# A nanobody on the surface of LasR

The nanobody covers a patch of LasR where aromatic and aliphatic side chains from neighbouring helices meet a short loop and the C-terminal tail, with charged groups among them. LasR is a quorum-sensing transcriptional activator from Pseudomonas.

Target sequence: MNLQRRQTPDVNADQPIHLTPREREVLLWCAYGKTSWEIGQIVGCKESTVNFHVSNILRKFAVNTRVAAVIKAIRYGMLNNQ

Starting nanobody: EVQLLESGGGEVQPGGSLRLSCAASGFTFSKRGMSWYRQAPGKQREWVSVIDGEGLTAYAESVKGRFTISRDNAKNTLYLQMSSLRAEDTAVYYCVREGFKVLGDGLIREEYWGQGTLVTVKP

Here is the predicted structure of the unmutated complex.
Amino acid sequence: MNLQRRQTPDVNADQPIHLTPREREVLLWCAYGKTSWEIGQIVGCKESTVNFHVSNILRKFAVNTRVAAVIKAIRYGMLNNQ
Amino acid sequence: EVQLLESGGGEVQPGGSLRLSCAASGFTFSKRGMSWYRQAPGKQREWVSVIDGEGLTAYAESVKGRFTISRDNAKNTLYLQMSSLRAEDTAVYYCVREGFKVLGDGLIREEYWGQGTLVTVKP
Repeated sequence: MNLQRRQTPDVNADQPIHLTPREREVLLWCAYGKTSWEIGQIVGCKESTVNFHVSNILRKFAVNTRVAAVIKAIRYGMLNNQ
Repeated sequence: EVQLLESGGGEVQPGGSLRLSCAASGFTFSKRGMSWYRQAPGKQREWVSVIDGEGLTAYAESVKGRFTISRDNAKNTLYLQMSSLRAEDTAVYYCVREGFKVLGDGLIREEYWGQGTLVTVKP
């Protein structure tokens, strides 16, 4: 237990998407355009583990591509430059 | 306008050390992640290391333990300390400011690349 999560009120009232801390971390580096191999080096896991997290992220956002997931996450206020 | 100016490249013997610097301006340096990339002749650009705005660092496996990324936010300068250099480290090294932005339905990578500094490790 756990991250405390903060969201702005009602960024998208119809879509409460919950990302684990690792999923958010992976998605952030996807936003920066890193490959799954690079992300694995950055977050400290295998490339295959990164791909597994990406698959879960795509499912949670109901999209087919990393770029689409990143765009939704930014629009929901879940990602910004850091 | 964003400016990144790399320096510190040169020729070095195998096993030697170099420190690369990147002077940054035109943005809030302390708030942005910065990376080093490299490109050997005839090869694709290769990510080397990243440091985020909070000081978290990470490295490609090929350089881990030999290279150290750091930043001095008071001087707006990014560093790469390279040691135990090998012939395969010969490349142009690029300082990169990380960034992304959404415009309309598209994702735009707001990364900015310096001009590079050449590191040559003699055979």

All structures and changes in binding here come from computation, not measurement. Residues are numbered sequentially along each chain, without an antibody numbering scheme.

In the starting model, the nanobody's CDR3 loop lies across LasR Ala31, Tyr32, Ile71 and Ile74. Its framework and CDR2 cover LasR Trp29 and Ile42, while CDR1 meets the tail at Asn81 and Gln82. Each mutant is built from and compared with the reference, the best design so far. Swaps are always in the nanobody.

## CDR3 and CDR1

Q: Phe100 sits among LasR Leu28, Ala31, Tyr32, Ile74, Asn80 and Asn81, while Leu107 rests on LasR Val67, Val70 and Ile71. What follows from Phe100 to Leu with Leu107 to Tyr?

A: Predicted binding is greatly reduced, and the model finds no reliable placement for the mutant. Leucine may underfill one site or tyrosine crowd the other, but the two effects cannot be separated.

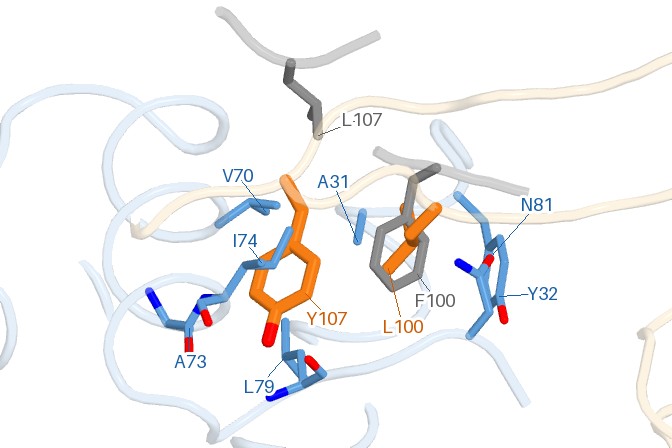
Phe100 to Leu and Leu107 to Tyr are laid onto the reference pose near LasR Ala31, Tyr32, Val70 and Ile74, with old side chains gray, new ones orange and target residues blue. Throughout, dashed lines are the polar contacts of just the one model drawn; the text goes by what most predictions agree on, which may be fewer bonds.

Q: What about Arg32 to Ile with Gly99 to Lys? The arginine leans on LasR Asn81, and the glycine grazes LasR Tyr32 and Asn81.

A: This mutant is predicted to bind far more weakly. Lys99 lies against LasR Gln82, which Ile32 only brushes. The backbone hydrogen bond to LasR Asn81 passes from nanobody Phe100 to Val102, and nanobody Gly33 loses its bond to LasR Gln82. This rearrangement along the tail may be the cost.

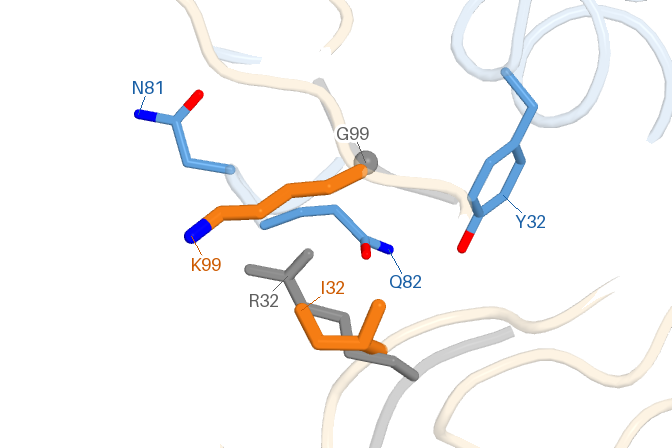
Gly99 to Lys and Arg32 to Ile appear beside LasR Tyr32, Asn81 and Gln82.

Q: How does Gly99 to Val fare alone, at the same spot on the fringe of LasR Tyr32 and Asn81?

A: It is predicted to impair binding severely, leaving no dependable picture of the complex. The loop probably needs glycine's small size or backbone freedom here, which would also fit the lysine mutant.

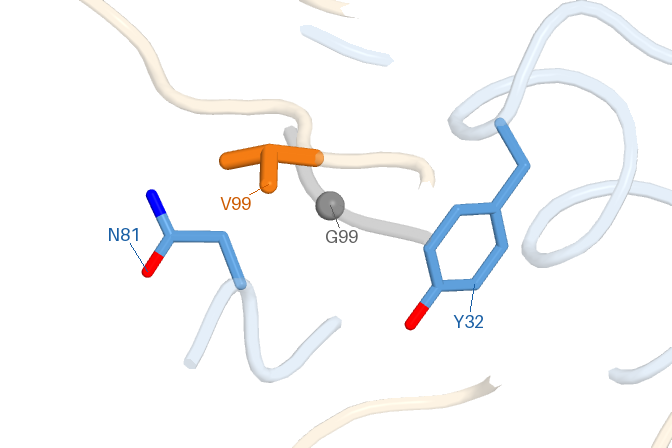
Gly99 to Val is shown with LasR Tyr32 and Asn81.

Q: Arg109 lies against LasR Gly33, in the short loop. What does Arg109 to Leu do?

A: By the model, the mutant is much less likely to bind, and its position is uncertain. Arginine's reach and polar tip may suit this turn better than a short, oily branch, though the contact alone does not explain so large an effect.

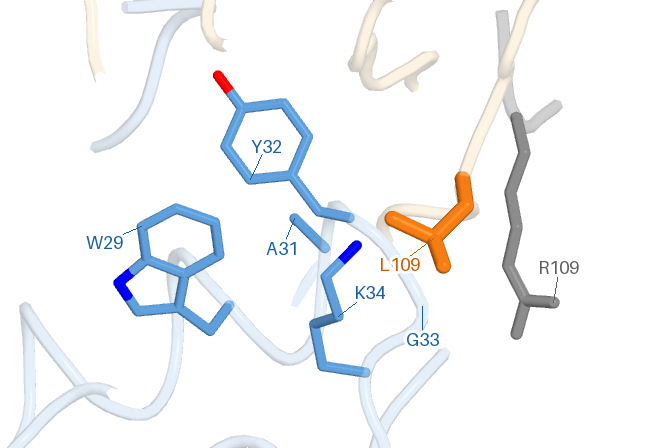
Arg109 to Leu is overlaid on the reference pose by LasR Tyr32, Gly33 and Lys34.

## CDR2 beside the target's tail

Q: Asp52 only just reaches LasR Gln82. What happens with Asp52 to Leu?

A: Predicted binding is improved, and this mutant becomes the reference. Leu52 settles against LasR Trp29 and Gln82, and nanobody Gly53 gains a backbone-to-backbone hydrogen bond with that glutamine, although nanobody Val50 no longer rests on LasR Ile42. A hydrophobic side chain likely suits the tryptophan ring better than a carboxylate, which is costly to remove from water.

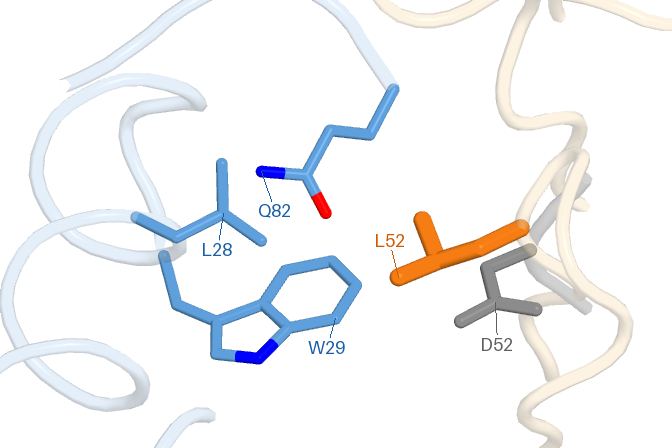
Asp52 to Leu is drawn with LasR Leu28, Trp29 and Gln82.

## Around LasR Tyr32

Q: Arg32 now skims LasR Asn81 and Gln82, while Glu98 contacts LasR Tyr32 and forms a salt bridge with LasR Lys34. What comes of Arg32 to Leu with Glu98 to Tyr?

A: The pair is predicted to impair binding greatly, and no trustworthy arrangement emerges. Tyrosine cannot supply the negative charge that pairs with the lysine. That is a plausible cause, although the swap at 32 may contribute.

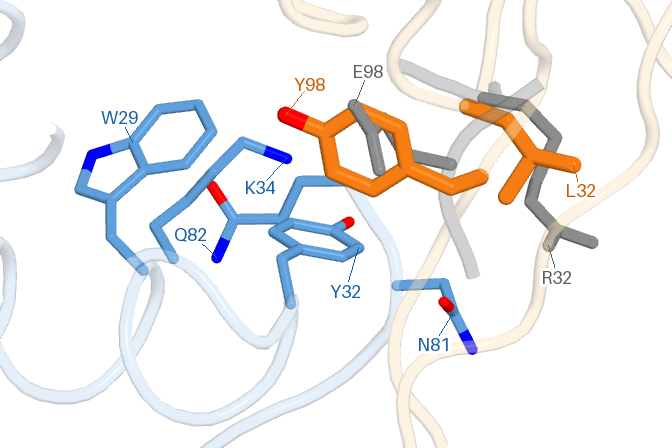
Glu98 to Tyr and Arg32 to Leu are placed on the reference pose near LasR Tyr32, Lys34, Asn81 and Gln82.

Q: What if the only swap is Phe100 to Gln, replacing the ring held between LasR Leu28, Ala31, Tyr32, Ile74 and the tail?

A: Predicted binding falls steeply, and the model cannot seat the nanobody with confidence. A flexible, polar amide is probably a poor substitute for a flat ring in this largely hydrophobic pocket.

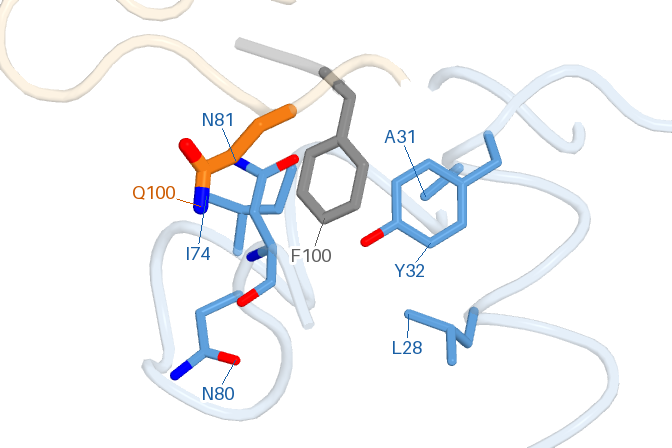
Phe100 to Gln is superimposed on the reference pose among LasR Leu28, Ala31, Tyr32 and Ile74.

Q: Besides filling that pocket, Phe100 makes a backbone hydrogen bond to LasR Asn81. How does Phe100 to Pro compare?

A: The model makes this mutant far less likely to bind and offers no clear binding geometry. Proline is nonpolar, but it is short, lacks a backbone NH and restricts the chain, so it may both vacate the pocket and distort the loop.

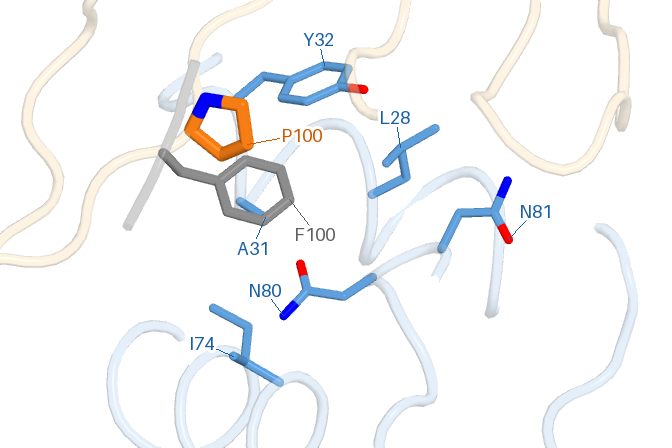
Phe100 to Pro appears with LasR Leu28, Tyr32, Ile74 and Asn81.

## The edge near LasR Gln41

Q: Tyr59 makes only glancing contact with LasR Gln41. What is the effect of Tyr59 to Phe?

A: Predicted binding is essentially unchanged, so the reference keeps tyrosine. Phenylalanine makes the same faint contact, suggesting that the hydroxyl adds little. Elsewhere, this model shows a salt bridge from nanobody Asp105 to LasR Arg75, without evident benefit.

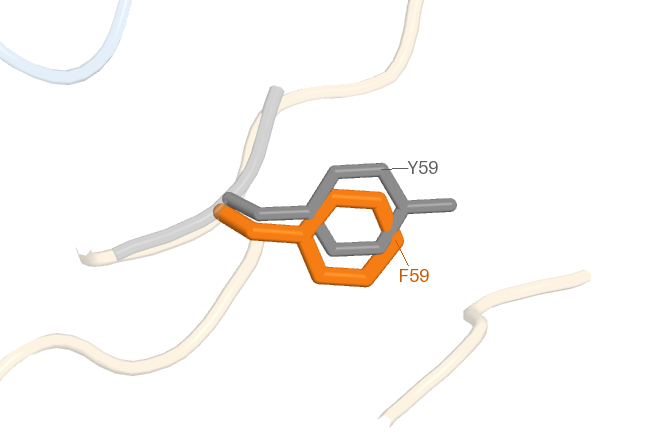
Tyr59 to Phe is shown with no target residue close enough to draw.

## The CDR loops over the helices and tail

Q: Nanobody Gly33 lightly touches LasR Gln82, and Leu107 covers LasR Val67, Val70 and Ile71. What do Gly33 to Leu and Leu107 to Tyr do together?

A: The mutant is predicted to bind much more weakly, with no well-defined complex. Either larger side chain could cause crowding. Both mutants carrying Tyr107 fare poorly, but each has a second swap.

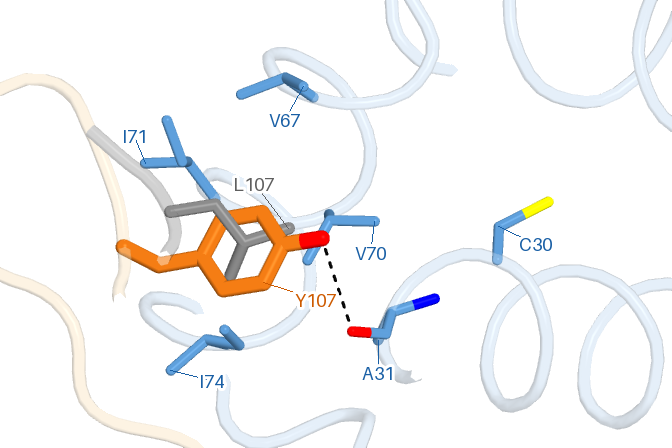
Leu107 to Tyr is drawn by LasR Val67, Val70, Ile71 and Ile74.

Q: Phe100 occupies the pocket beside LasR Tyr32 and Ile74, and the backbone of Gly104 hydrogen bonds to LasR Arg75. How does Phe100 to His with Gly104 to Gln turn out?

A: Binding is far less likely by the model, which settles on no convincing pose. Histidine keeps a ring, but a smaller, more polar one that may suit the pocket poorly. Replacing the glycine could also strain the loop.

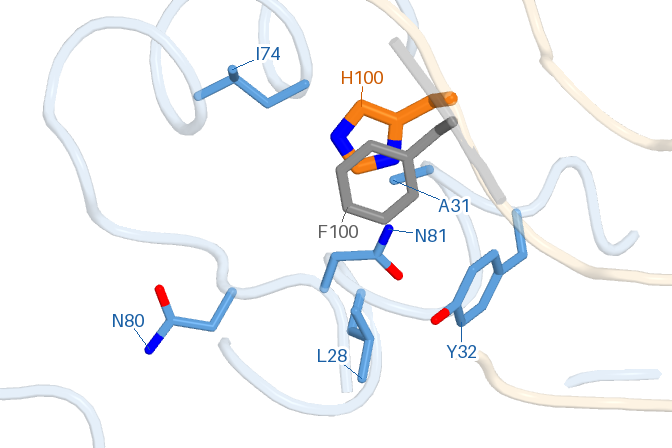
Phe100 to His is shown among LasR Leu28, Ala31, Tyr32 and Ile74.

Q: Suppose Phe100 to Leu, in the pocket by LasR Tyr32, is paired with Leu107 to Phe, on the patch around LasR Val70. What then?

A: Predicted binding is sharply reduced, and the nanobody's placement is unresolved. The loop's composition is the same as before, so the shape at each site appears to matter more than overall hydrophobicity.

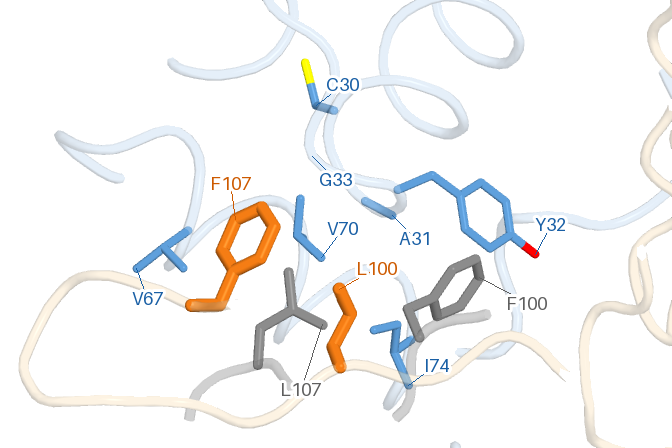
Phe100 to Leu and Leu107 to Phe appear with LasR Ala31, Tyr32, Val67, Val70 and Ile74.

Q: And if Phe100 to Leu, in that same pocket, comes with Arg32 to Tyr, where the arginine skims LasR Asn81 and Gln82?

A: This combination is predicted to impair binding heavily. Leu100 holds on to only LasR Ala31 and Ile74, while the new tyrosine just brushes the tail. The nanobody shifts, losing hydrogen bonds to LasR Lys34, Gln41, Asn81 and Gln82. Its Leu52 now reaches LasR Leu28 and Tyr32, and its Glu54 forms a salt bridge with LasR Arg24, but these gains apparently cannot offset a poorly filled pocket.

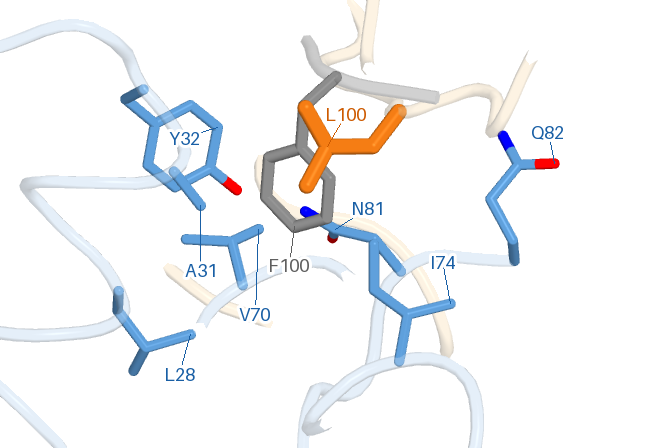
Phe100 to Leu is drawn among LasR Leu28, Ala31, Tyr32, Ile74 and Asn81.

Q: What does Arg32 to Tyr do by itself, at the margin of LasR Asn81 and Gln82?

A: Predicted binding stays about the same, and the swap is not kept. The tyrosine makes no lasting contact with the target, while nanobody Arg109 picks up one with LasR Tyr32. This points to Phe100 to Leu as the main source of the previous mutant's loss.

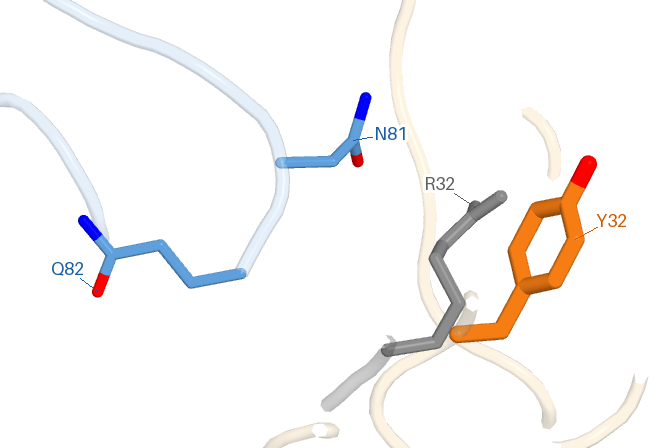
Arg32 to Tyr is shown near LasR Asn81 and Gln82.

Q: Gly53 shares a backbone-to-backbone hydrogen bond with LasR Gln82, on the stretch of tail that Arg32 grazes. What results from Arg32 to Thr with Gly53 to Arg?

A: The mutant is predicted to bind more tightly, and both swaps join Leu52 in the reference. Arg53 keeps the backbone bond and also lies against LasR Gln82, which Thr32 scarcely reaches. The long arginine side chain may help hold the tail, but neither swap is tested alone, so the gain belongs to the pair.

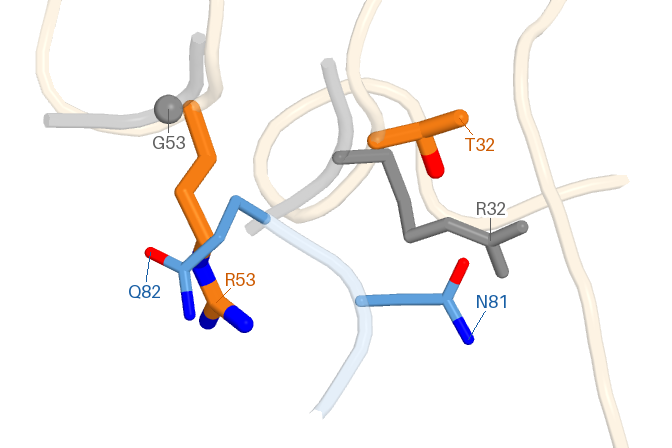
Gly53 to Arg and Arg32 to Thr appear beside LasR Asn81 and Gln82.

Q: With Phe100 in its pocket by LasR Leu28 and Tyr32, and Gly104 bonded through its backbone to LasR Arg75, how do Phe100 to Tyr and Gly104 to Asn fare?

A: Predicted binding is strongly reduced. Asn104 retains the bond to LasR Arg75. Tyr100 still meets LasR Ala31, Tyr32, Ile74 and Asn81 and hydrogen bonds to the backbone of LasR Asn80, but loses the Leu28 contact and the backbone bond to Asn81. The hydroxyl may displace the ring, or asparagine may strain the loop; these modest contact changes do not fully explain the drop.

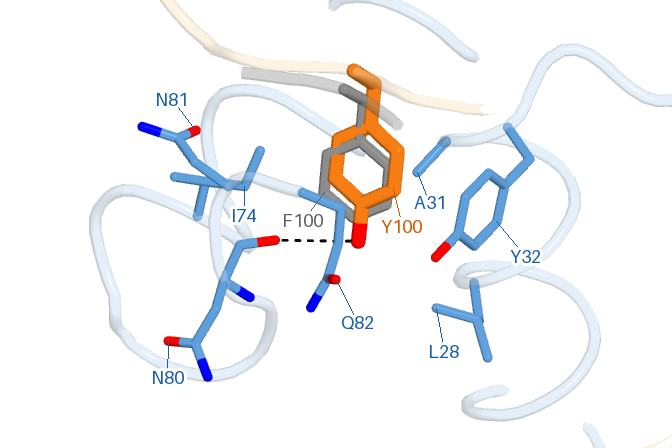
Phe100 to Tyr is drawn with LasR Leu28, Tyr32, Ile74, Asn80 and Asn81.

Q: Arg53 rests on LasR Gln82 and bonds to its backbone, while Arg109 touches LasR Gly33. What happens with Arg53 to Leu plus Arg109 to Leu?

A: The model predicts much weaker binding. Leu109 still meets LasR Gly33, but Leu53 has no consistent hold on the target. Nanobody Trp47 also loses its contact with LasR Glu38, and nanobody Leu107 its contact with LasR Val67. Releasing the tail may hurt, although Arg109 to Leu, damaging alone in an earlier reference, could account for the loss.

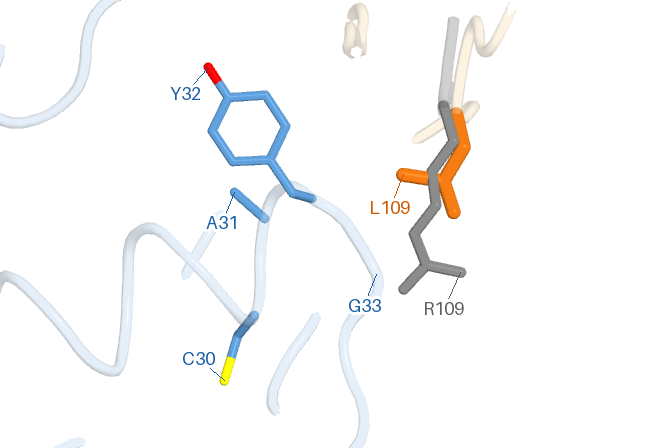
Arg109 to Leu is shown by LasR Cys30, Ala31, Tyr32 and Gly33.

## The whole interface

The best design carries Arg32 to Thr, Asp52 to Leu and Gly53 to Arg. It is predicted to bind more tightly than the starting nanobody, and its interface is modelled with moderate confidence.

Final nanobody: EVQLLESGGGEVQPGGSLRLSCAASGFTFSKTGMSWYRQAPGKQREWVSVILREGLTAYAESVKGRFTISRDNAKNTLYLQMSSLRAEDTAVYYCVREGFKVLGDGLIREEYWGQGTLVTVKP

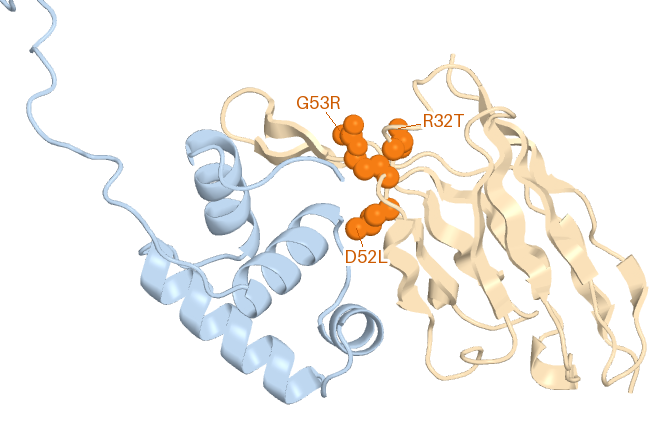
The final complex shows LasR in pale blue and the nanobody in pale orange, with the side chains that differ from the start as orange spheres.

The predictions favor a CDR3 anchored by phenylalanine at 100, between LasR Leu28, Ala31, Tyr32, Ile74 and the tail. Around it, they favor keeping glycine at 99 and arginine at 109. Glu98 opposite LasR Lys34, Gly104 by LasR Arg75 and the aliphatic Leu107 on LasR Val67, Val70 and Ile71 also look worth keeping, though that evidence comes only from paired swaps. Nanobody Tyr37, Trp47, Val50, Ala58, Glu61 and Val102 supply further contacts whose preferences are untested.

In CDR2, the predictions favor a hydrophobic leucine at 52 against LasR Trp29, and arginine at 53 along LasR Gln82 when accompanied by threonine at 32. Nanobody positions 32 and 59 lie at the margin and tolerate at least some change. What the predictions argue against is a smaller or more polar residue at 100, a bulky side chain at 99 and leucine at 109, and, less certainly, an aromatic ring at 107 or loss of the negative charge at 98.